The target is a Rieske (2Fe-2S) protein from Pseudomonadota.

Target sequence: MPDFKDVLPLDRIPPGKSTTVEVDGKTVALFNVDGTIHAIADACLHAGQSLGYGILQGKVVRCRAHGWRYDVTTGEIVGVPGSGVACYQARVENGQVQVAVA

Starting nanobody binder, numbered sequentially along the chain: QVQLQESGGGLVQPGGSLRLSCAASGSISSVNIMGWYRQTPGNQRELVATINPYDEPRYADSLKGRFTISRENAENTVYLQMNSLKPEDTAIYYCKYLELGRYAGFEEYWGQGTQVTVSS

Modelled complex:
């Protein structure tokens, strides 16, 4: 059973926006892609730069440091299936974004 | 500039275990992803498991719970522990080293492969 935690109100992350939160000791990037919230580990694999503060276009986030791109729905590096950052379950309950990292 | 040496393959009975090792040498970057892929005749290589620079593993969905990837960073070596082996796990297992570059470029290196055969 996933252990979902409230992390922020949904209205704090409108469509097309992203941010970073802390959940159970992990730093998590959140992305609102056309009303659906996606969650991945926040640190870019190359240099650790925050992905939650990256450039989001559609379902792809680009790291601001060196331009690495990730599919936010899977955590995978664009063009490199099977490789990426951790991907977490996210949902919306009672106006709150919830994430399960475990 | 990266050489990969796999070991640990062989013949095992169904239900048995094997541990594969892949040692990387040469121009090793600290920012790499290593992993295991497998291939049967007439098919494409398929993902088994990868491990990223933060030691976070990914597994093919069908293999969760039976296979465990781990990494010894000081030795630049990855391991694949394979438990509860089934005849359908018979394949050539390839080590892959993926180097992550500054300009979002990457380089892939592949080992020669090691045969795993699960047969009574």
């Amino acid at each position: 059973m996933p252990d979902f935690k409230d992390v922020l109100p949904l209205d704090r992350i409108p469509p097309g926006k992203s941010t970073t939160v802390e959940v159970d000791g992990k730093t998590v990037a959140l992305f609102n892609v056309d009303g659906t919230i996606h969650a991945i580990a926040d640190a870019c694999l190359h240099a650790g730069q925050s992905l939650g503060y990256g450039i989001l276009q559609g379902k792809v986030v680009r790291c601001r440091a060196h331009g690495w791109r990730y599919d936010v729905t899977t955590g995978e590096i664009v063009g490199v299936p099977g490789s990426g950052v951790a991907c977490y379950q996210a949902r919306v309950e009672n106006g709150q974004v919830q994430v399960a990292v475990a | 500039q990266v050489q990969l040496q796999e070991s640990g393959g062989g013949l095992v009975q169904p239900g048995g275990s094997l541990r594969l090792s892949c040692a990387a040498s040469g121009s090793i970057s600290s920012v790499n992803i290593m992993g295991w892929y497998r291939q049967t005749p007439g098919n494409q290589r398929e993902l088994v498991a990868t491990i990223n620079p933060y030691d976070e593993p990914r597994y093919a969905d069908s293999l969760k719970g039976r296979f465990t990837i781990s990494r010894e960073n000081a030795e630049n070596t990855v391991y694949l522990q394979m438990n509860s082996l089934k005849p359908e796990d018979t394949a050539i297992y390839y080590c892959k080293y993926l180097e992550l570059g500054r300009y979002a470029g990457f380089e892939e290196y592949w080992g020669q492969g090691t045969q795993v055969t699960v047969s009574s």

All structures and binding effects described here are computational predictions, and none is measured experimentally.

## Round 1

With p.Tyr54Glu and p.Arg102Tyr, the binder ranks lower than the starting design, which remains the template. In CDR2, Tyr54 lies against target Ala43, Cys44 and Leu45 and hydrogen-bonds to the Cys44 backbone, whereas glutamate makes no lasting contact. In CDR3, Tyr102 keeps the arginine's contact with target His66 and adds His46. Losing the ring at 54 plausibly outweighs that addition.

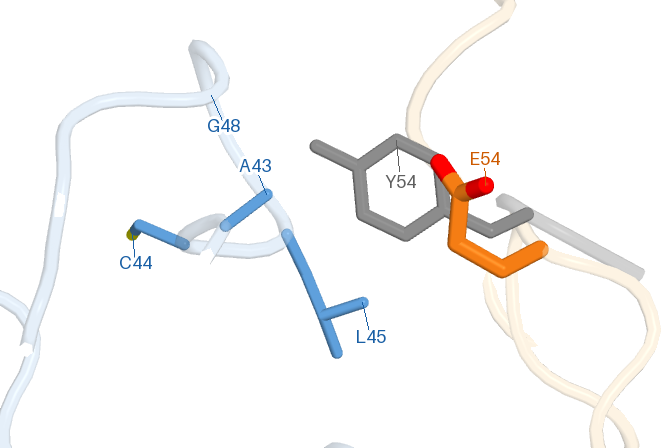
Binder p.Tyr54Glu beside target Ala43, Cys44, Leu45 and Gly48, with the old side chain gray, the new one orange and target residues blue. Only one of the repeated predictions is pictured each time, with dashes for its possible hydrogen bonds; some don't hold up in repeat predictions, and the text doesn't count them.

## Round 2

The combination p.Ile33Ala, p.Glu56Asn and p.Gly105Asp scores below the template. Alanine at CDR1 position 33 no longer reaches target Ser83, and the shorter Asn56 in CDR2 loses the hydrogen bond to the target Ala86 backbone. CDR3 position 105 only grazes target Trp68 with either residue. Binder Asn52 and Tyr54 also lose hydrogen bonds, although Tyr54 finds another at target Gly48, suggesting that CDR2 shifts.

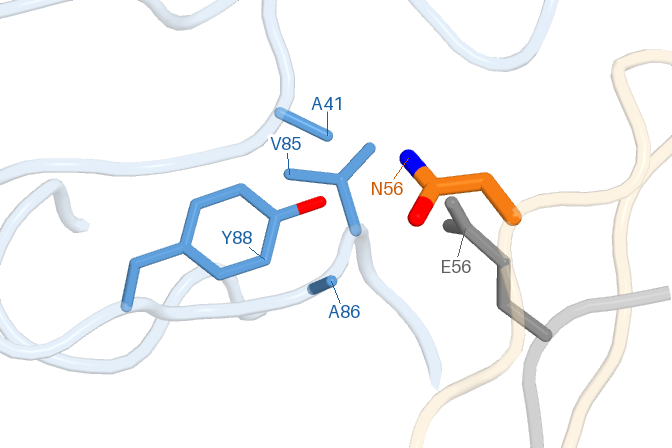
Binder p.Glu56Asn near target Ala41, Val85, Ala86 and Tyr88.

## Round 3

A variant carrying p.Ile33Val and p.Tyr54Leu is predicted to bind worse than the template. Val33 still meets target Ser83, but Leu54 retains only target Leu45 from the tyrosine's contacts. Hydrophobicity alone seems a poor replacement for the broad ring, even though binder Arg58 gains a salt bridge with target Glu76.

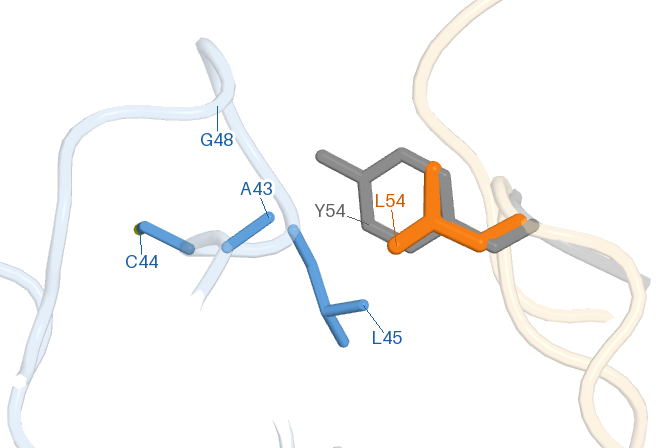
Binder p.Tyr54Leu beside target Ala43, Cys44, Leu45 and Gly48.

## Round 4

Together, p.Ile33Leu, p.Leu98Pro and p.Leu100His rank far lower than the template. The variant cannot be placed reliably on the target, so its contacts are unknown. In the template, Ile33 meets target Ser83, while CDR3 residues Leu98 and Leu100 cover target Val80, Leu45 and Trp68. Proline may distort the loop, and polar histidine may suit this hydrophobic surface poorly.

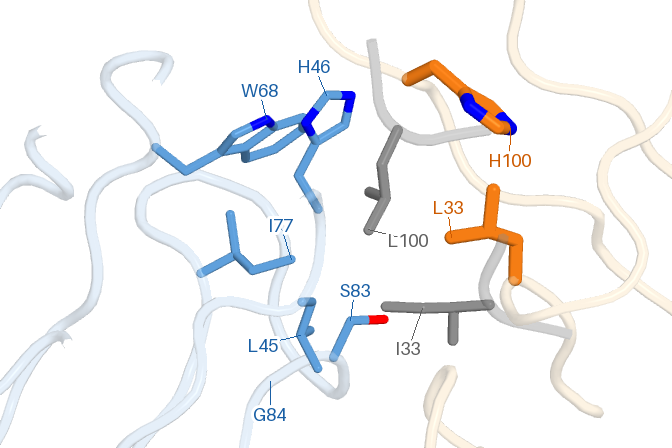
Binder p.Leu100His and p.Ile33Leu, laid onto the template's pose, near target Leu45, His46, Trp68 and Ser83.

## Round 5

Introducing p.Val31Ala and p.Glu56Gly gives a design that scores below the template. Ala31 in CDR1 preserves the contact with target His46. Gly56 has no side chain to reach the target Ala86 backbone, and binder Asp55 takes over that hydrogen bond. This apparent rearrangement may be costly, since binder contacts with target Cys44, Gly82 and Ser83 are lost.

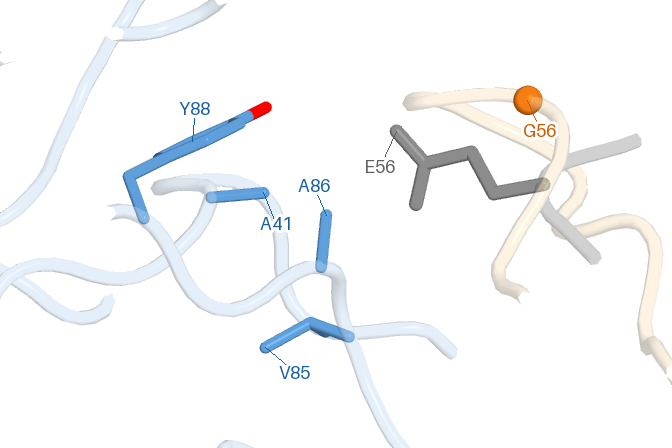
Binder p.Glu56Gly near target Ala41, Val85, Ala86 and Tyr88.

## Round 6

The CDR3 pair p.Gly101Arg and p.Ala104Gly ranks about level with the template, which is retained. Position 101 keeps its backbone hydrogen bond to target Trp68, while the bond to target His46 passes to binder Arg102. Gly104 trades contact with Trp68 for a backbone hydrogen bond with target His66. These exchanges appear to balance.

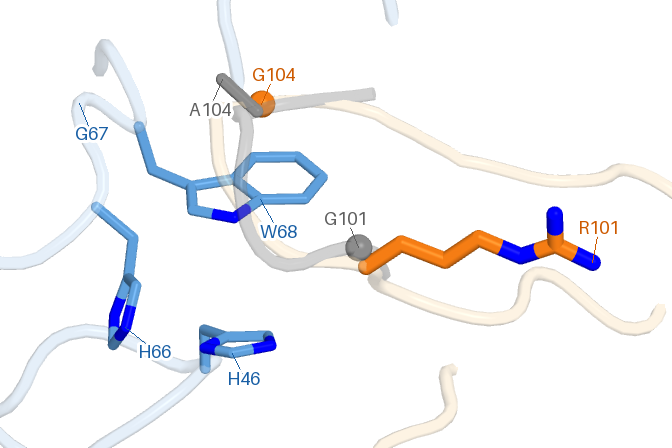
Binder p.Ala104Gly and p.Gly101Arg beside target His46, His66, Gly67 and Trp68.

## Round 7

With p.Val31Ala, p.Ile33Val and p.Gly101Lys, the design scores above the template and replaces it. The smaller CDR1 residues still touch target His46 and Ser83, and Lys101 keeps the backbone hydrogen bond to target Trp68 while losing that to His46. Binder Leu100 now reaches His46, and binder Arg58 pairs with target Glu76. A closer fit is plausible, but no single substitution can be credited.

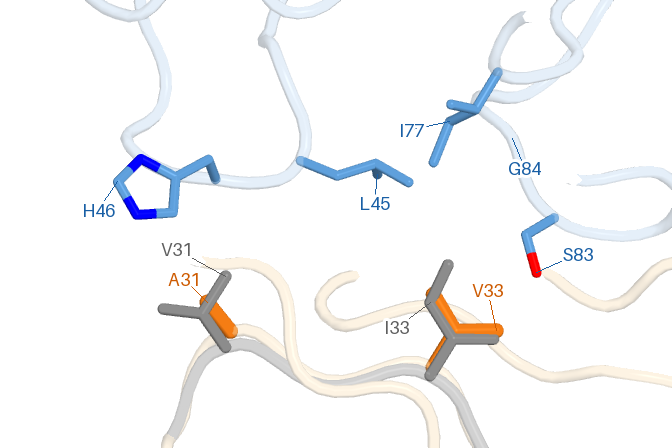
Binder p.Ile33Val and p.Val31Ala near target Leu45, His46, Ser83 and Gly84.

## Round 8

Combining p.Pro53Asp and p.Arg58Asn in CDR2 yields a variant predicted to bind far worse than the template. No dependable model of the complex emerges. The template's Pro53 rests against target Leu45, and its Arg58 hydrogen-bonds to the backbones of target Thr74, Gly75 and Val85 while pairing with Glu76. Short, neutral asparagine is unlikely to span that network, and aspartate puts a charge beside a hydrophobic residue.

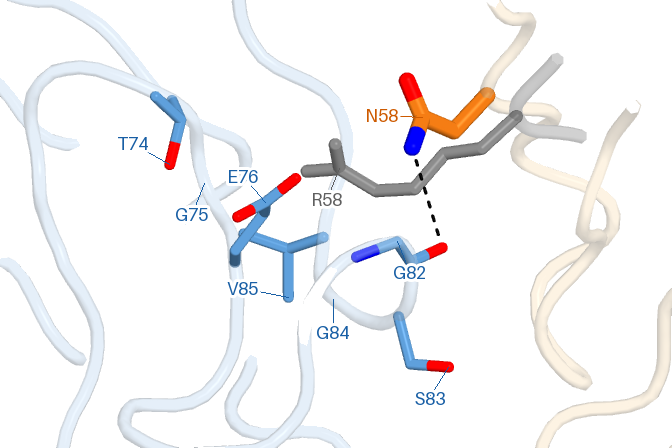
Binder p.Arg58Asn near target Thr74, Gly75, Glu76 and Val85.

## Round 9

The substitutions p.Tyr54Lys and p.Ala104Asp score far below the template. Lys54 merely brushes target Ala43, giving up the tyrosine's contacts with Cys44 and Leu45. Asp104 stays against target Trp68 and forms a salt bridge with target Arg69, but lacks the backbone hydrogen bond to target His66 that Ala104 makes in this template. The new charge pair does not appear to offset these losses.

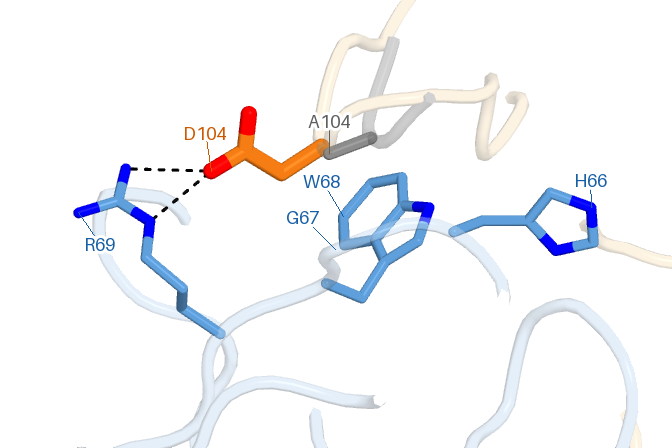
Binder p.Ala104Asp beside target His66, Gly67, Trp68 and Arg69.

## Round 10

A design with p.Glu56Gln and p.Gly105Thr ranks higher than the template and is carried forward. Glutamine matches glutamate's length and keeps the hydrogen bond to the target Ala86 backbone without a charge. Thr105, like glycine, only skims target Trp68. Binder Leu100 gains target Ile77, while binder Tyr54 loses its hydrogen bond to target Cys44. These modest changes do not clearly explain the gain.

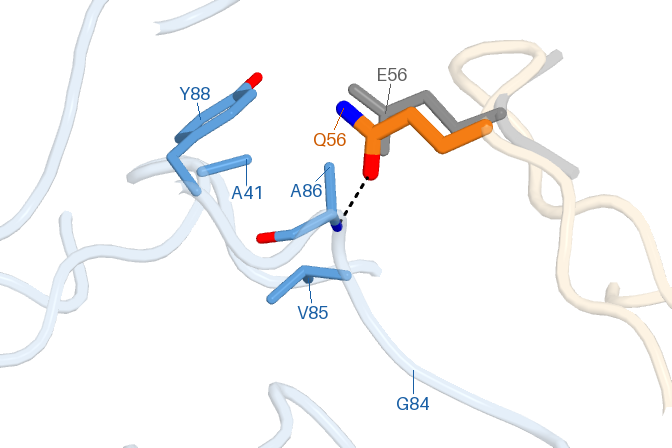
Binder p.Glu56Gln near target Ala41, Val85, Ala86 and Tyr88.

## Round 11

When p.Gln56Arg accompanies p.Ala104Gly, the design ranks far lower than the template. Its placement is too uncertain to show whether the old contacts, Gln56 with target Ala86 and Ala104 with target His66 and Trp68, survive. Gly104 is tolerated in round 6, so the long, charged Arg56 is the likelier cause, although the backgrounds differ.

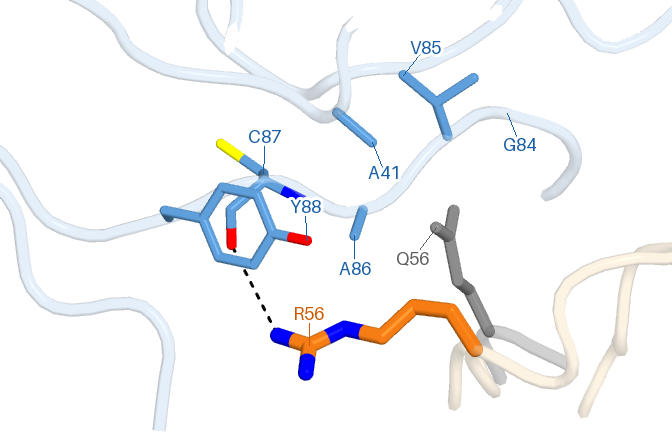
Binder p.Gln56Arg near target Ala41, Val85, Ala86 and Tyr88.

## Round 12

The pair p.Leu100Phe and p.Arg102Tyr is predicted to bind far worse than the template. Phe100 touches the same target residues as leucine (Leu45, His46, Trp68 and Ile77), and Tyr102 again adds target His46 to His66. However, binder Lys101 loses its backbone hydrogen bond to Trp68, and binder Pro53 leaves Leu45. The rings may crowd the loop, though the contacts hardly account for so large a drop.

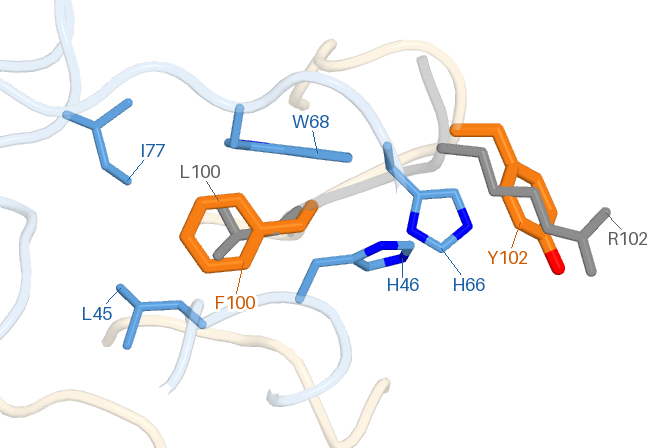
Binder p.Leu100Phe and p.Arg102Tyr among target Leu45, His46, His66, Trp68 and Ile77.

## Round 13

With p.Asn52Asp and p.Gln56Glu, the binder scores far below the template. Asp52 still touches target Leu45 but loses the hydrogen bond to the target Gly84 backbone, perhaps because aspartate lacks asparagine's donor group. Glu56 leaves target Ala86 for a salt bridge with target Lys26. Binder Tyr54 regains its bond to target Cys44, but binder Val33, Thr50 and Arg58 each lose a contact, suggesting wider disruption.

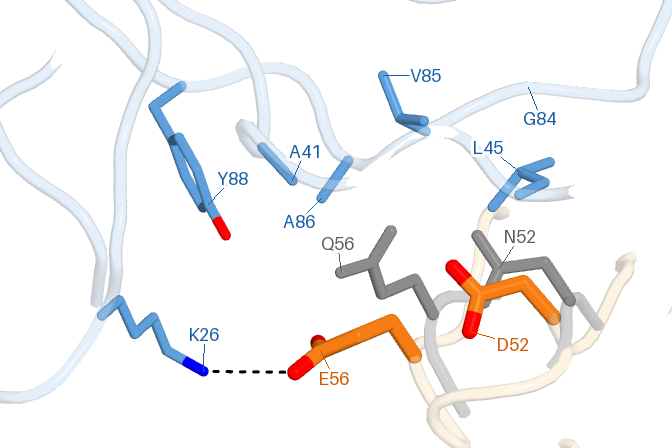
Binder p.Asn52Asp and p.Gln56Glu near target Lys26, Leu45, Gly84 and Ala86.

## Round 14

Adding p.Asp55Asn and p.Phe106Tyr gives a design that is predicted to bind better and becomes the template. CDR2 position 55 makes no consistent target contact before or after. In CDR3, Tyr106 keeps the phenylalanine's aromatic contact with target Trp68 and Val80. The only other change is that binder Pro53 leaves target Leu45, so the contacts offer no explanation for the gain.

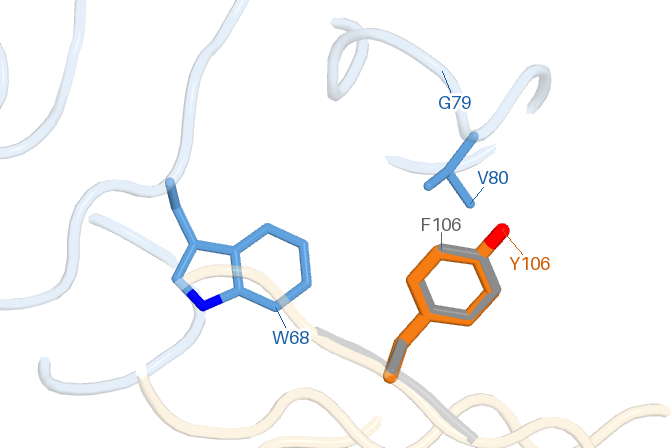
Binder p.Phe106Tyr beside target Trp68, Gly79 and Val80.

## Round 15

The variant with p.Asn52Phe and p.Arg58Lys ranks far lower than the template. Its position on the target is unresolved. A phenylalanine side chain cannot reproduce the hydrogen bond from Asn52 to target Gly84. Lysine keeps the positive charge, but its single amino group probably cannot bridge target Thr74, Gly75 and Val85 as arginine's broad guanidinium does.

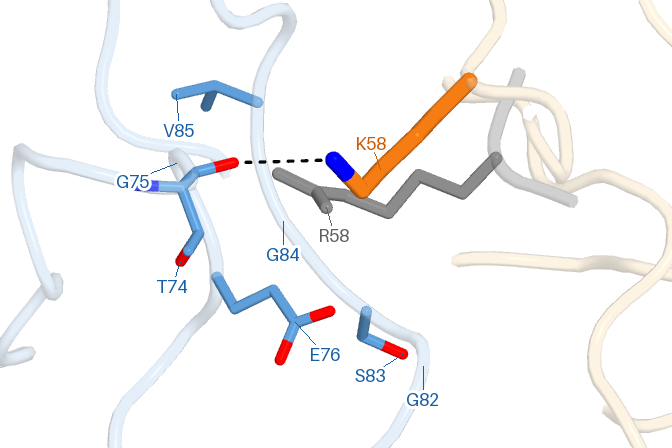
Binder p.Arg58Lys near target Thr74, Gly75, Glu76 and Val85.

## Round 16

Together, p.Asn52Tyr and p.Ala104Leu score far below the template. Both larger residues retain nonpolar contacts, Tyr52 with target Leu45 and Leu104 with target Trp68 and now Gly67, but their hydrogen bonds to the backbones of target Gly84 and His66 disappear. Other binder contacts with target Ala43, Gly82 and Ser83 also go, suggesting that the added bulk displaces the loops.

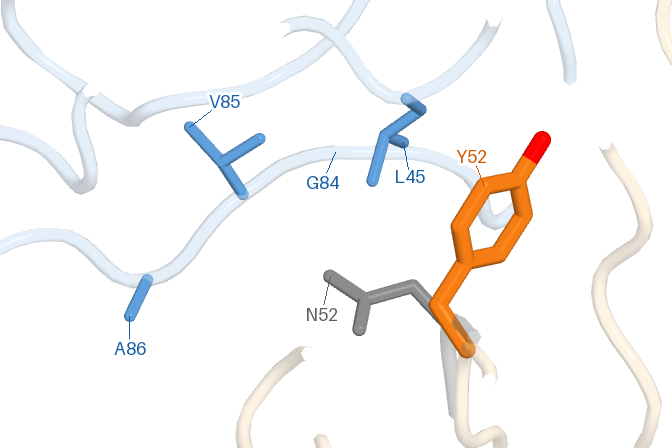
Binder p.Asn52Tyr near target Leu45, Gly84, Val85 and Ala86.

## Round 17

A binder bearing p.Asn52Val and p.Tyr54Lys is predicted to bind far worse than the template. Val52 touches target Leu45 without the hydrogen bond to Gly84, and Lys54 loses the tyrosine's hold on target Ala43 and Leu45. Binder Arg58 shifts from target Gly75 to Gly82 and pairs with Glu76. The loss at Gly84 after a substitution of similar size suggests that position 52 needs the amide itself.

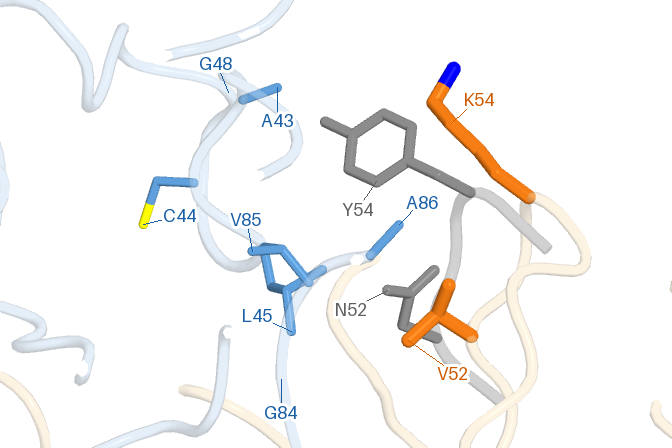
Binder p.Asn52Val and p.Tyr54Lys near target Ala43, Leu45, Gly84 and Ala86.

## Round 18

With p.Val33Gln and p.Tyr54Ser, the design ranks far lower than the template. Gln33 keeps the contact with target Ser83 and adds hydrogen bonds to it and to the Gly84 backbone, whereas the small Ser54 loses target Ala43 and Leu45. Removal of the ring is the likelier cause, leaving the value of Gln33 unresolved.

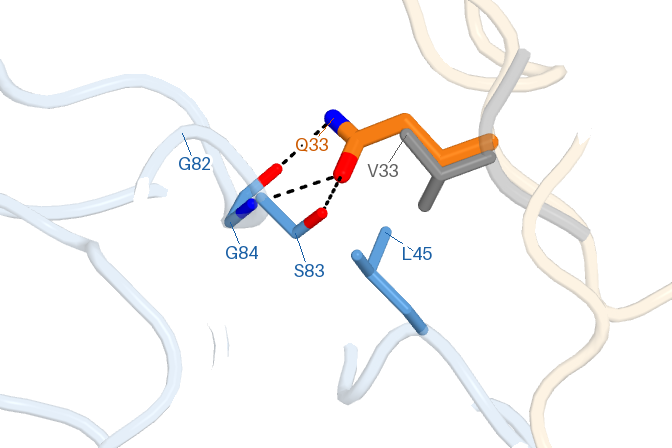
Binder p.Val33Gln near target Leu45, Gly82, Ser83 and Gly84.

## Final design and target preferences

The best design is that of round 14, which carries p.Val31Ala, p.Ile33Val, p.Asp55Asn, p.Glu56Gln, p.Gly101Lys, p.Gly105Thr and p.Phe106Tyr. It ranks far higher than the starting design, and its interface is modelled with confidence.

Final sequence: QVQLQESGGGLVQPGGSLRLSCAASGSISSANVMGWYRQTPGNQRELVATINPYNQPRYADSLKGRFTISRENAENTVYLQMNSLKPEDTAIYYCKYLELKRYATYEEYWGQGTQVTVSS

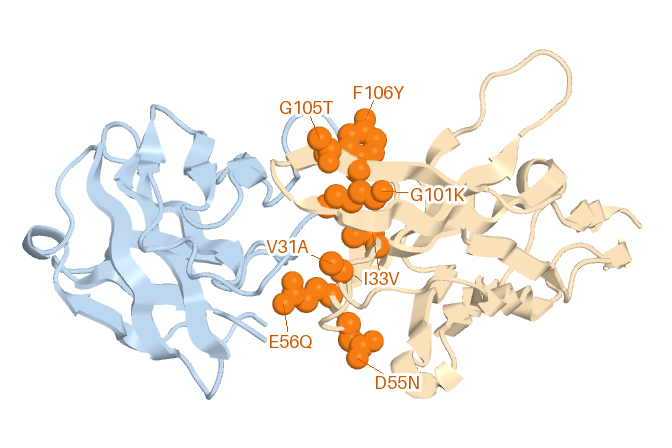
The whole final complex, with the target pale blue, the binder pale orange and side chains that differ from the start as orange spheres.

Because every round combines substitutions, preferences at single positions are inferences. In CDR2, the predictions favor polar side chains that reach the target's exposed backbone: binder Thr50 to Gly82, Asn52 to Gly84, Gln56 to Ala86, and Arg58 to Thr74, Gly75 and Val85. They also favor Tyr54 against target Ala43 and Leu45, apparently for its ring, since its hydrogen bond to Cys44 is dispensable.

In CDR3, they favor binder Leu98, Leu100 and an aromatic residue at 106 over the largely hydrophobic patch of target Leu45, Trp68, Ile77 and Val80. A small residue at 104 and arginine at 102 suit target His66, while position 101 binds through its backbone and accepts a long basic side chain. In CDR1, compact Ala31 and Val33 suffice against target His46 and Ser83.

The predictions disfavor variants that replace binder Asn52, Tyr54 or Arg58, shorten residue 56 or make it arginine, put rings at 100 or 102, or enlarge 104. New salt bridges do not rescue designs that give up backbone hydrogen bonds or the ring at 54.